# Reshaping a minibinder against RimP from Deferribacter

The surface in question, on the ribosome maturation factor RimP from Deferribacter, is an exposed β-strand edge with a helix beside it and loops at either end. A 65-residue minibinder covered it by laying its first strand along that edge and its own helix against the target's. All structures and binding outcomes here were computed, not measured.

Target sequence: MDVLSNSIKEKVKSYLEENVKNEFLDIYDIQFRREKSGWVLRIFIEGDNVGLSDCISVSKQVSKWLDEVDIIPYENYNLEVSTPGATREIRNLDEFKKYIGKYCKIKLVEHDKYGRKNYKGYIKNVEGDIITLFVEEENKEFEIDYYLVKKANLEIKF

Starting binder: MSEERLALLVVERDGRMRLEVYDLDTGLSAVAEPPADYLTEEEAEELAEEFEREARRFLRERRRR

Predicted starting complex, target first:
Amino acid sequence: MDVLSNSIKEKVKSYLEENVKNEFLDIYDIQFRREKSGWVLRIFIEGDNVGLSDCISVSKQVSKWLDEVDIIPYENYNLEVSTPGATREIRNLDEFKKYIGKYCKIKLVEHDKYGRKNYKGYIKNVEGDIITLFVEEENKEFEIDYYLVKKANLEIKF
Amino acid sequence: MSEERLALLVVERDGRMRLEVYDLDTGLSAVAEPPADYLTEEEAEELAEEFEREARRFLRERRRR
């Protein structure tokens, strides 16, 4: 099951990167899995000005291509195209570097050398495996070891 | 100004389409199910732009409560 689903995802990813991705629209993630409603191909797109009309355009282009290549062996599936929203997950160090200057929330697997497990602040720097985070409420910078990070998300600062 | 946290979603199956604007803070959504059989791609995109604008206005008004 996972092998076939991964194969389909990789073919879809290649198509999207070759035919859909551009300087204004990027492919954030692709999922293909069985859900209660049936099989779902879910494509997450992002960009500063990406809206519902872009989601429709991508959906129609992908649907037409999938009808032509017939790579999904299941009788029925749902196609979803969506944006990831403002609370986007930060999945690796490269993404932390990409989001230097942004506000985020970080949860650790265990308490760190400061005795903390949770952080909210601005990403100031990423060097090696160390993320420097400015916590505005405390007016203080903290050095966080990436390998202690359990989960991190961009966050809206109010 | 605070930034709205919205997810935009198009679901398509067998030529049927559902459009959603989902407010991640409140859990409210705005939904439209246009008749895909009768719309050109250009018409569908125009409908989506109009719907998105109205949905954002609707959800913003709900937040102020």

In the starting model, binder L8, V10 and E12 paired through their backbones with target T83, V81 and L79. Their side chains pointed toward the target helix, which runs from L52 past K60. Each variant was built on the best design so far and compared with it.

## 1. V10I/E12V

With V10I/E12V, the target was predicted to be held far more weakly. Binder V10 had rested against target C55 and I56, while E12 had hydrogen-bonded to target S59 and formed a salt bridge with K60. Valine can make neither polar interaction, and isoleucine adds bulk between strand and helix. The variant could not be placed reliably, so either explanation is an inference.

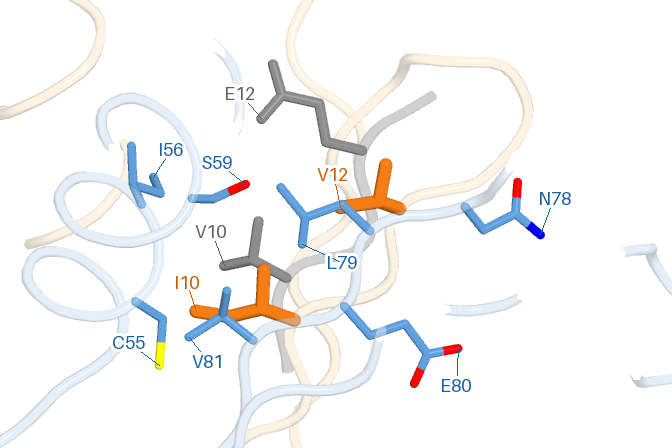
V10I/E12V laid onto the earlier pose near target C55, I56, S59 and V81, with old side chains gray, new ones orange and target residues blue. Here and below, any dashes link polar atoms that lie close in one sampled model; the text counts only contacts that most of the models share.

## 2. E4Y/E52N

For E4Y/E52N, predicted affinity fell sharply. Binder E4, in a loop, had no lasting contact, but E52 on the binder helix lay against target L52 and hydrogen-bonded to its backbone. The shorter asparagine may not reach as far, though the pose was too uncertain to tell.

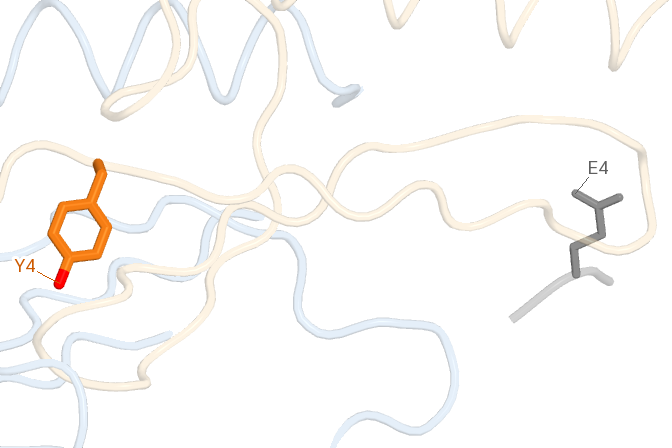
E4Y laid onto the earlier pose, with no target residue close enough to be drawn.

## 3. L8T/V10L/A32I

L8T/V10L/A32I came out far behind in the prediction, with no dependable pose. Binder L8 had nestled against target G51, L52 and T83, and threonine offers less hydrophobic surface there. Leucine at binder position 10 would also change the fit against target C55 and I56. Binder A32 had made no persistent contact.

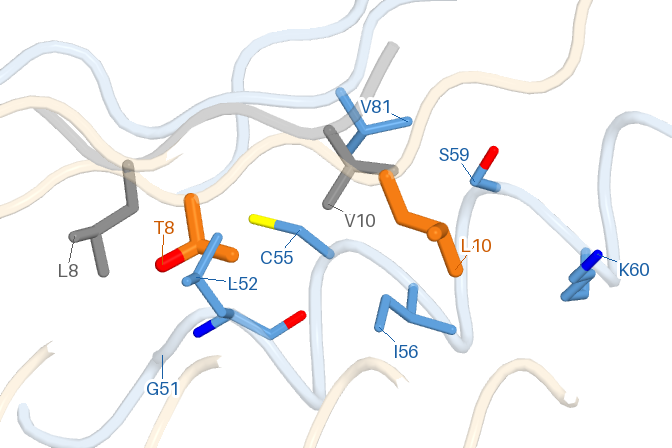
L8T and V10L laid onto the earlier pose beside target G51, L52, C55 and I56.

## 4. L8D/L24M/E45Q

The computed outcome of L8D/L24M/E45Q was a large loss. Aspartate at binder position 8 would put a charge against target L52, where leucine had given a nonpolar match. That is my main suspect, but binder L24 had touched target G85 and binder E45 had touched target S53, and no reliable complex emerged to sort out the effects.

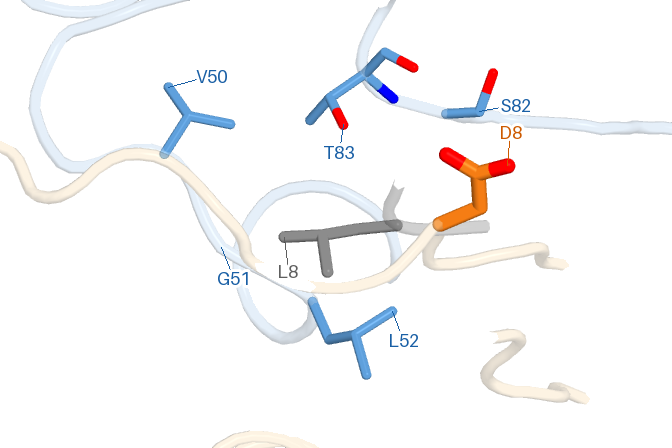
L8D laid onto the earlier pose among target V50, G51, L52 and T83.

## 5. L9M/E12P

With L9M/E12P, the modelled grip on the target weakened and the pose became doubtful. Binder L9 had lain across target E80 and S82, a role methionine might plausibly fill. Proline at binder position 12 lacks both the carboxylate that reached target S59 and K60 and the backbone NH used in strand pairing, so it probably disturbed the pairing with target L79.

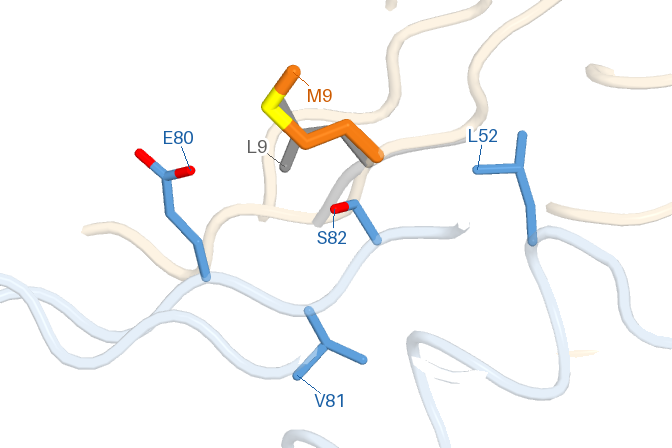
L9M beside target E80, V81 and S82.

## 6. L9T/E52F

For L9T/E52F, expected affinity dropped. Threonine suits a strand but would cover less of target E80 and S82 than binder L9 had. Phenylalanine at binder position 52 cannot make glutamate's hydrogen bond to the backbone of target L52. Neither idea could be checked, because the placement was uncertain.

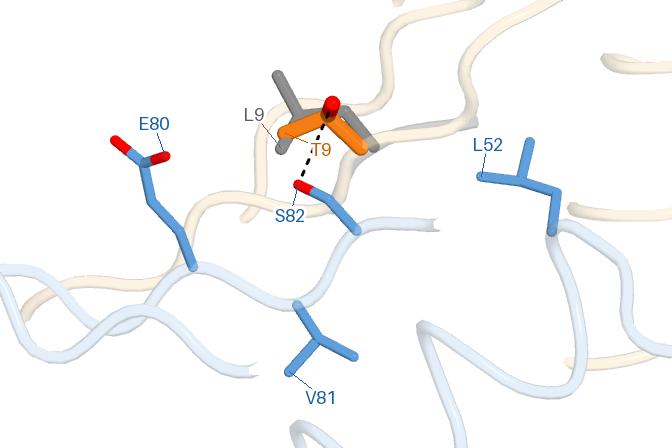
L9T near target E80, V81 and S82.

## 7. E12P/M17L

E12P/M17L was computed to trail the best design so far by a wide margin, again without a trustworthy pose. Binder M17, on the second strand, had leaned on target I56, and leucine keeps the hydrophobic character with less reach. Proline had now lost with different partners, strengthening the suspicion that binder position 12 needs a normal strand backbone.

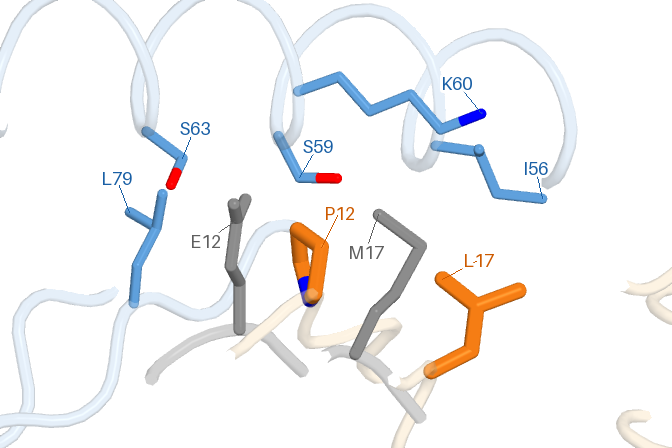
E12P and M17L near target I56, S59, K60 and L79.

## 8. E20Y/A48D

The predicted result of E20Y/A48D was a steep loss. Binder E20 had only grazed target L52, whereas A48 sat directly against target L52 and I56. Aspartate would push a larger, charged group into that hydrophobic contact, a likely cost, although the variant found no convincing position on the target.

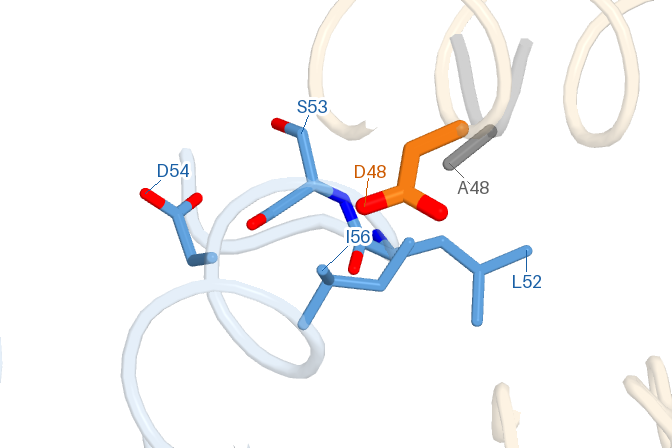
A48D laid onto the earlier pose facing target L52, S53 and I56.

## 9. E12D/E52Q

With E12D/E52Q, the target was expected to be held much less tightly. Both changes are conservative. Aspartate keeps the charge of binder E12 but may fall short of target S59 and K60. Glutamine keeps the length of binder E52 but loses the charge that could favor its bond to the target L52 backbone. The new contacts could not be established.

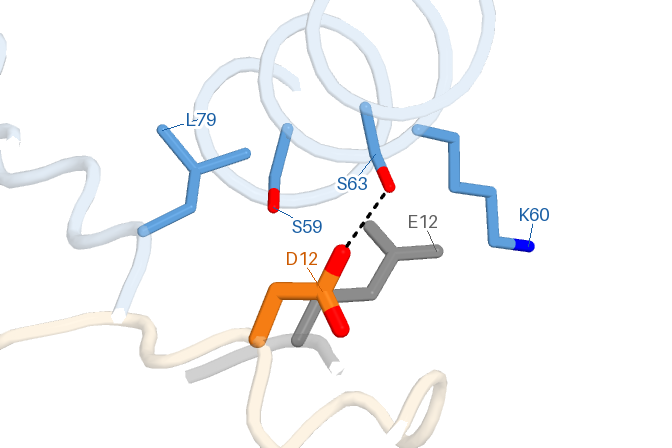
E12D near target S59, K60, S63 and L79.

## 10. L8V/L24Y

For L8V/L24Y, computed affinity fell a long way, and the pose was unreliable. Valine is nonpolar but shorter than binder L8, so it might leave the space by target G51, L52 and T83 underfilled. Tyrosine at binder position 24 also brought a large ring to the contact with target G85.

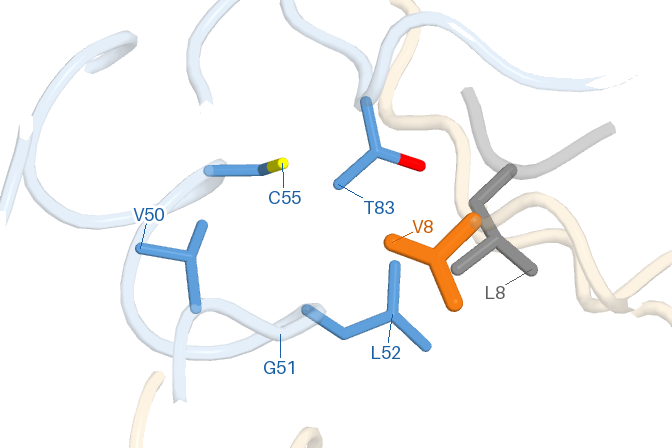
L8V among target G51, L52, C55 and T83.

## 11. R5W/R13Q/E49K

R5W/R13Q/E49K finished behind in the prediction. Binder R5 had no stable contact, R13 only skimmed target S37 and N76 to N78, and E49 rested on target S53. These peripheral contacts do not explain the loss, and the variant's own pose was unresolved.

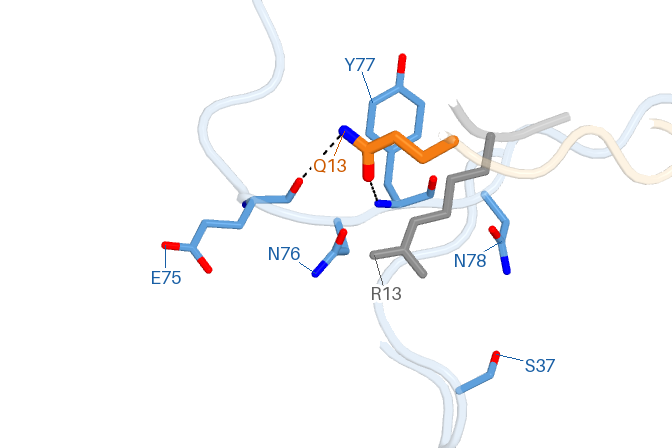
R13Q near target S37, N76, Y77 and N78.

## 12. A44F/E49F

The modelled outcome of A44F/E49F was a loss. Phenylalanine at binder position 44 kept alanine's contact with target I56 and also reached K60. At position 49, however, the ring gave up glutamate's contact with target S53, and binder A48 came away from target L52. The added bulk may have shifted the binder helix. The starting design remained the best design so far.

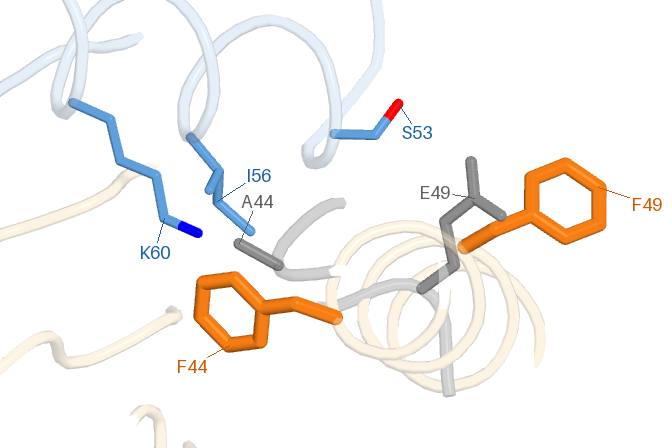
A44F and E49F opposite target S53, I56 and K60.

## 13. P34I/T40S

With P34I/T40S, the target was predicted to be held more tightly, and both changes were carried forward. Neither binder residue had been in regular contact. Afterward I34 just brushed target I56, and S40 still made no consistent contact.

The gains lay elsewhere: binder M17 reached target K60, L24 met target R88, and the G27 backbone hydrogen-bonded to target K102. Replacing a proline in the binder's third strand may have let the sheet settle better, but the effect cannot be separated from that of T40S.

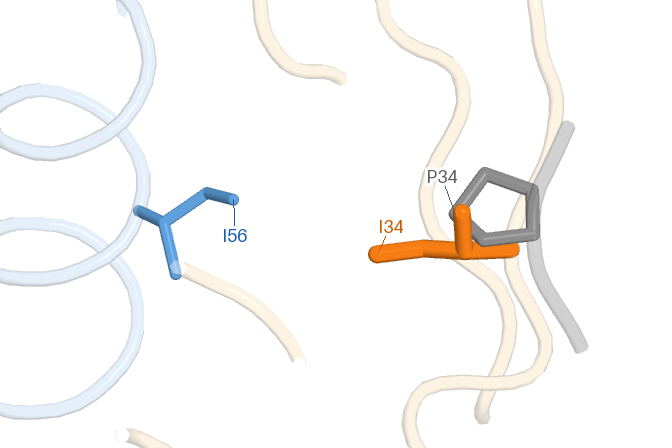
P34I beside target I56, with the old binder laid onto the new pose.

## 14. A7T/A48G

For A7T/A48G, predicted affinity rose, making this the best design so far. Binder A7 had been sitting against target G85 and A86, whereas threonine only grazed T83 and G85. Binder A48 had rested on target L52, and glycine only skimmed L52 and I56.

Lighter contacts do not themselves explain a gain, but the backbone of binder L39 acquired a hydrogen bond to target K60. Perhaps removing the methyl at position 48 let the binder reseat. That would fit the earlier loss with aspartate there, though glycine was never tried alone.

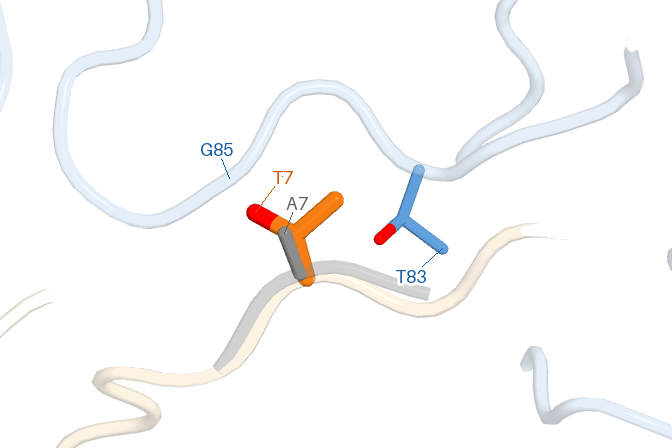
A7T near target T83 and G85, with the old binder laid onto the new pose.

## 15. V10H/E20F/S40D

V10H/E20F/S40D was predicted to land far behind, with no credible pose. Binder V10 had been tucked against target L52, C55 and I56, a snug nonpolar site that seems ill suited to a larger, polar histidine. Binder E20 and S40 had only grazed target L52 and K60, respectively. As with isoleucine and leucine, enlarging position 10 accompanied a large loss.

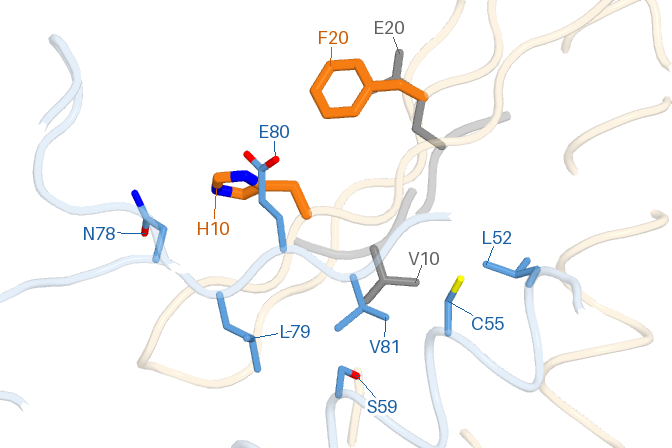
V10H and E20F near target L52, C55 and V81.

## 16. L24H/F51M

The computed outcome of L24H/F51M was a heavy loss. Binder L24 had covered target G85 and A86, but histidine kept no lasting contact. Binder F51 had pressed on target L52, which methionine hardly reached.

Binder L8 gained a backbone hydrogen bond to target S82, and V10 reached target S59. Against that, binder L9 left target S82, E52 left target L52, and L39 lost its bond to target K60. Weakening the hydrophobic contacts probably loosened the wider interface.

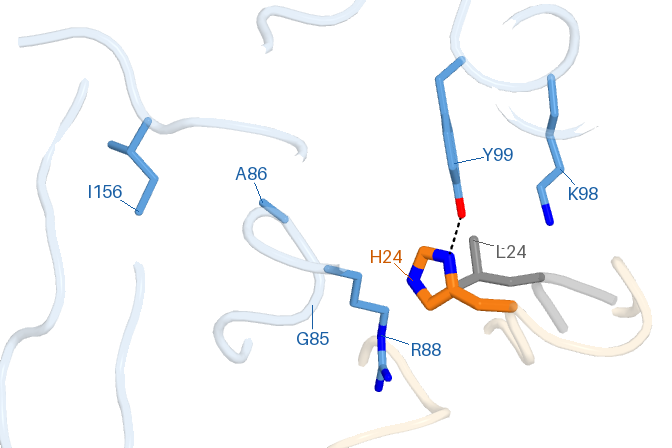
L24H near target G85, A86 and R88.

## 17. T7A/L8F/E45I

With T7A/L8F/E45I, the predicted hold on the target tightened, and the changes were kept. Binder position 7 returned to alanine and still only brushed target T83 and G85. F8 preserved leucine's contacts with target G51, L52 and T83, including the backbone pairing. Its ring may fill that space better, consistent with the losses when smaller residues were tried.

Binder E45 had touched target S53 and hydrogen-bonded to S57, whereas isoleucine simply lay against S57. Binder E49 also left target S53, and E52 lost its hydrogen bond to the target L52 backbone. Those polar contacts thus appeared dispensable here, though no single change can take the credit.

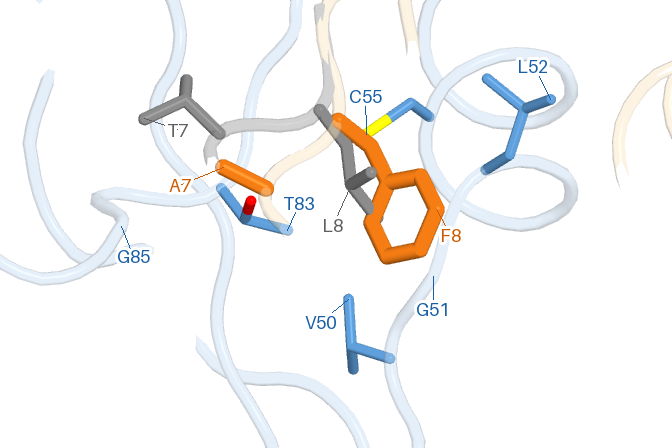
L8F and T7A near target G51, L52, T83 and G85.

## The best design

Variant 17 was the best overall, differing from the start by L8F/P34I/T40S/E45I/A48G. It had a confidently modelled interface and was predicted to bind far better than the starting design.

Final binder: MSEERLAFLVVERDGRMRLEVYDLDTGLSAVAEIPADYLSEEEAIELGEEFEREARRFLRERRRR

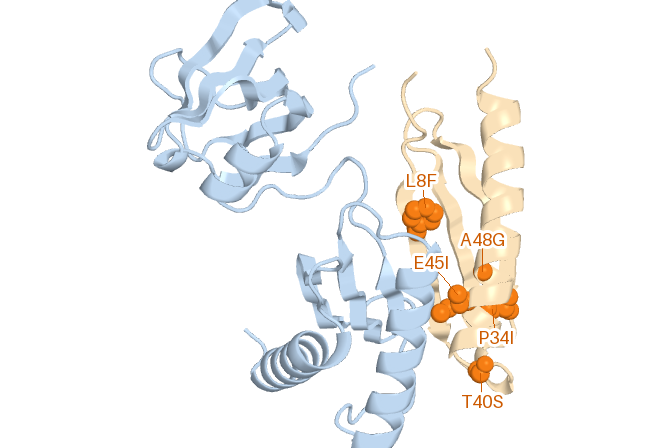
The whole final complex, with the target pale blue, the binder pale orange and side chains that differ from the start as orange spheres.

## What this target wants

The predictions favor an unbroken strand pairing, with binder positions 8, 10 and 12 opposite target T83, V81 and L79. They favor a large hydrophobe such as phenylalanine at 8 and a compact valine at 10, against target C55 and I56. At 12 they favor glutamate, which in the final model hydrogen-bonded to target S59 and S63.

Around that strand, the favored design covered target L52 with binder F51 and E52, target I56 with M17 and L19, and target G85 and A86 with L24. Its polar anchors ran from binder R13 to target N78, from E41 to target S57, and from the A36 and L39 backbones to target K60. The predictions also favor a very small residue at binder position 48, and isoleucine at 34 and 45 accompanied gains.

They disfavor small or charged residues at binder position 8, extra bulk at 10, proline or shorter side chains at 12, aspartate at 48, and the replacements tried at 24, 51 and 52. Every variant combined changes, so these preferences remain inferences about individual positions.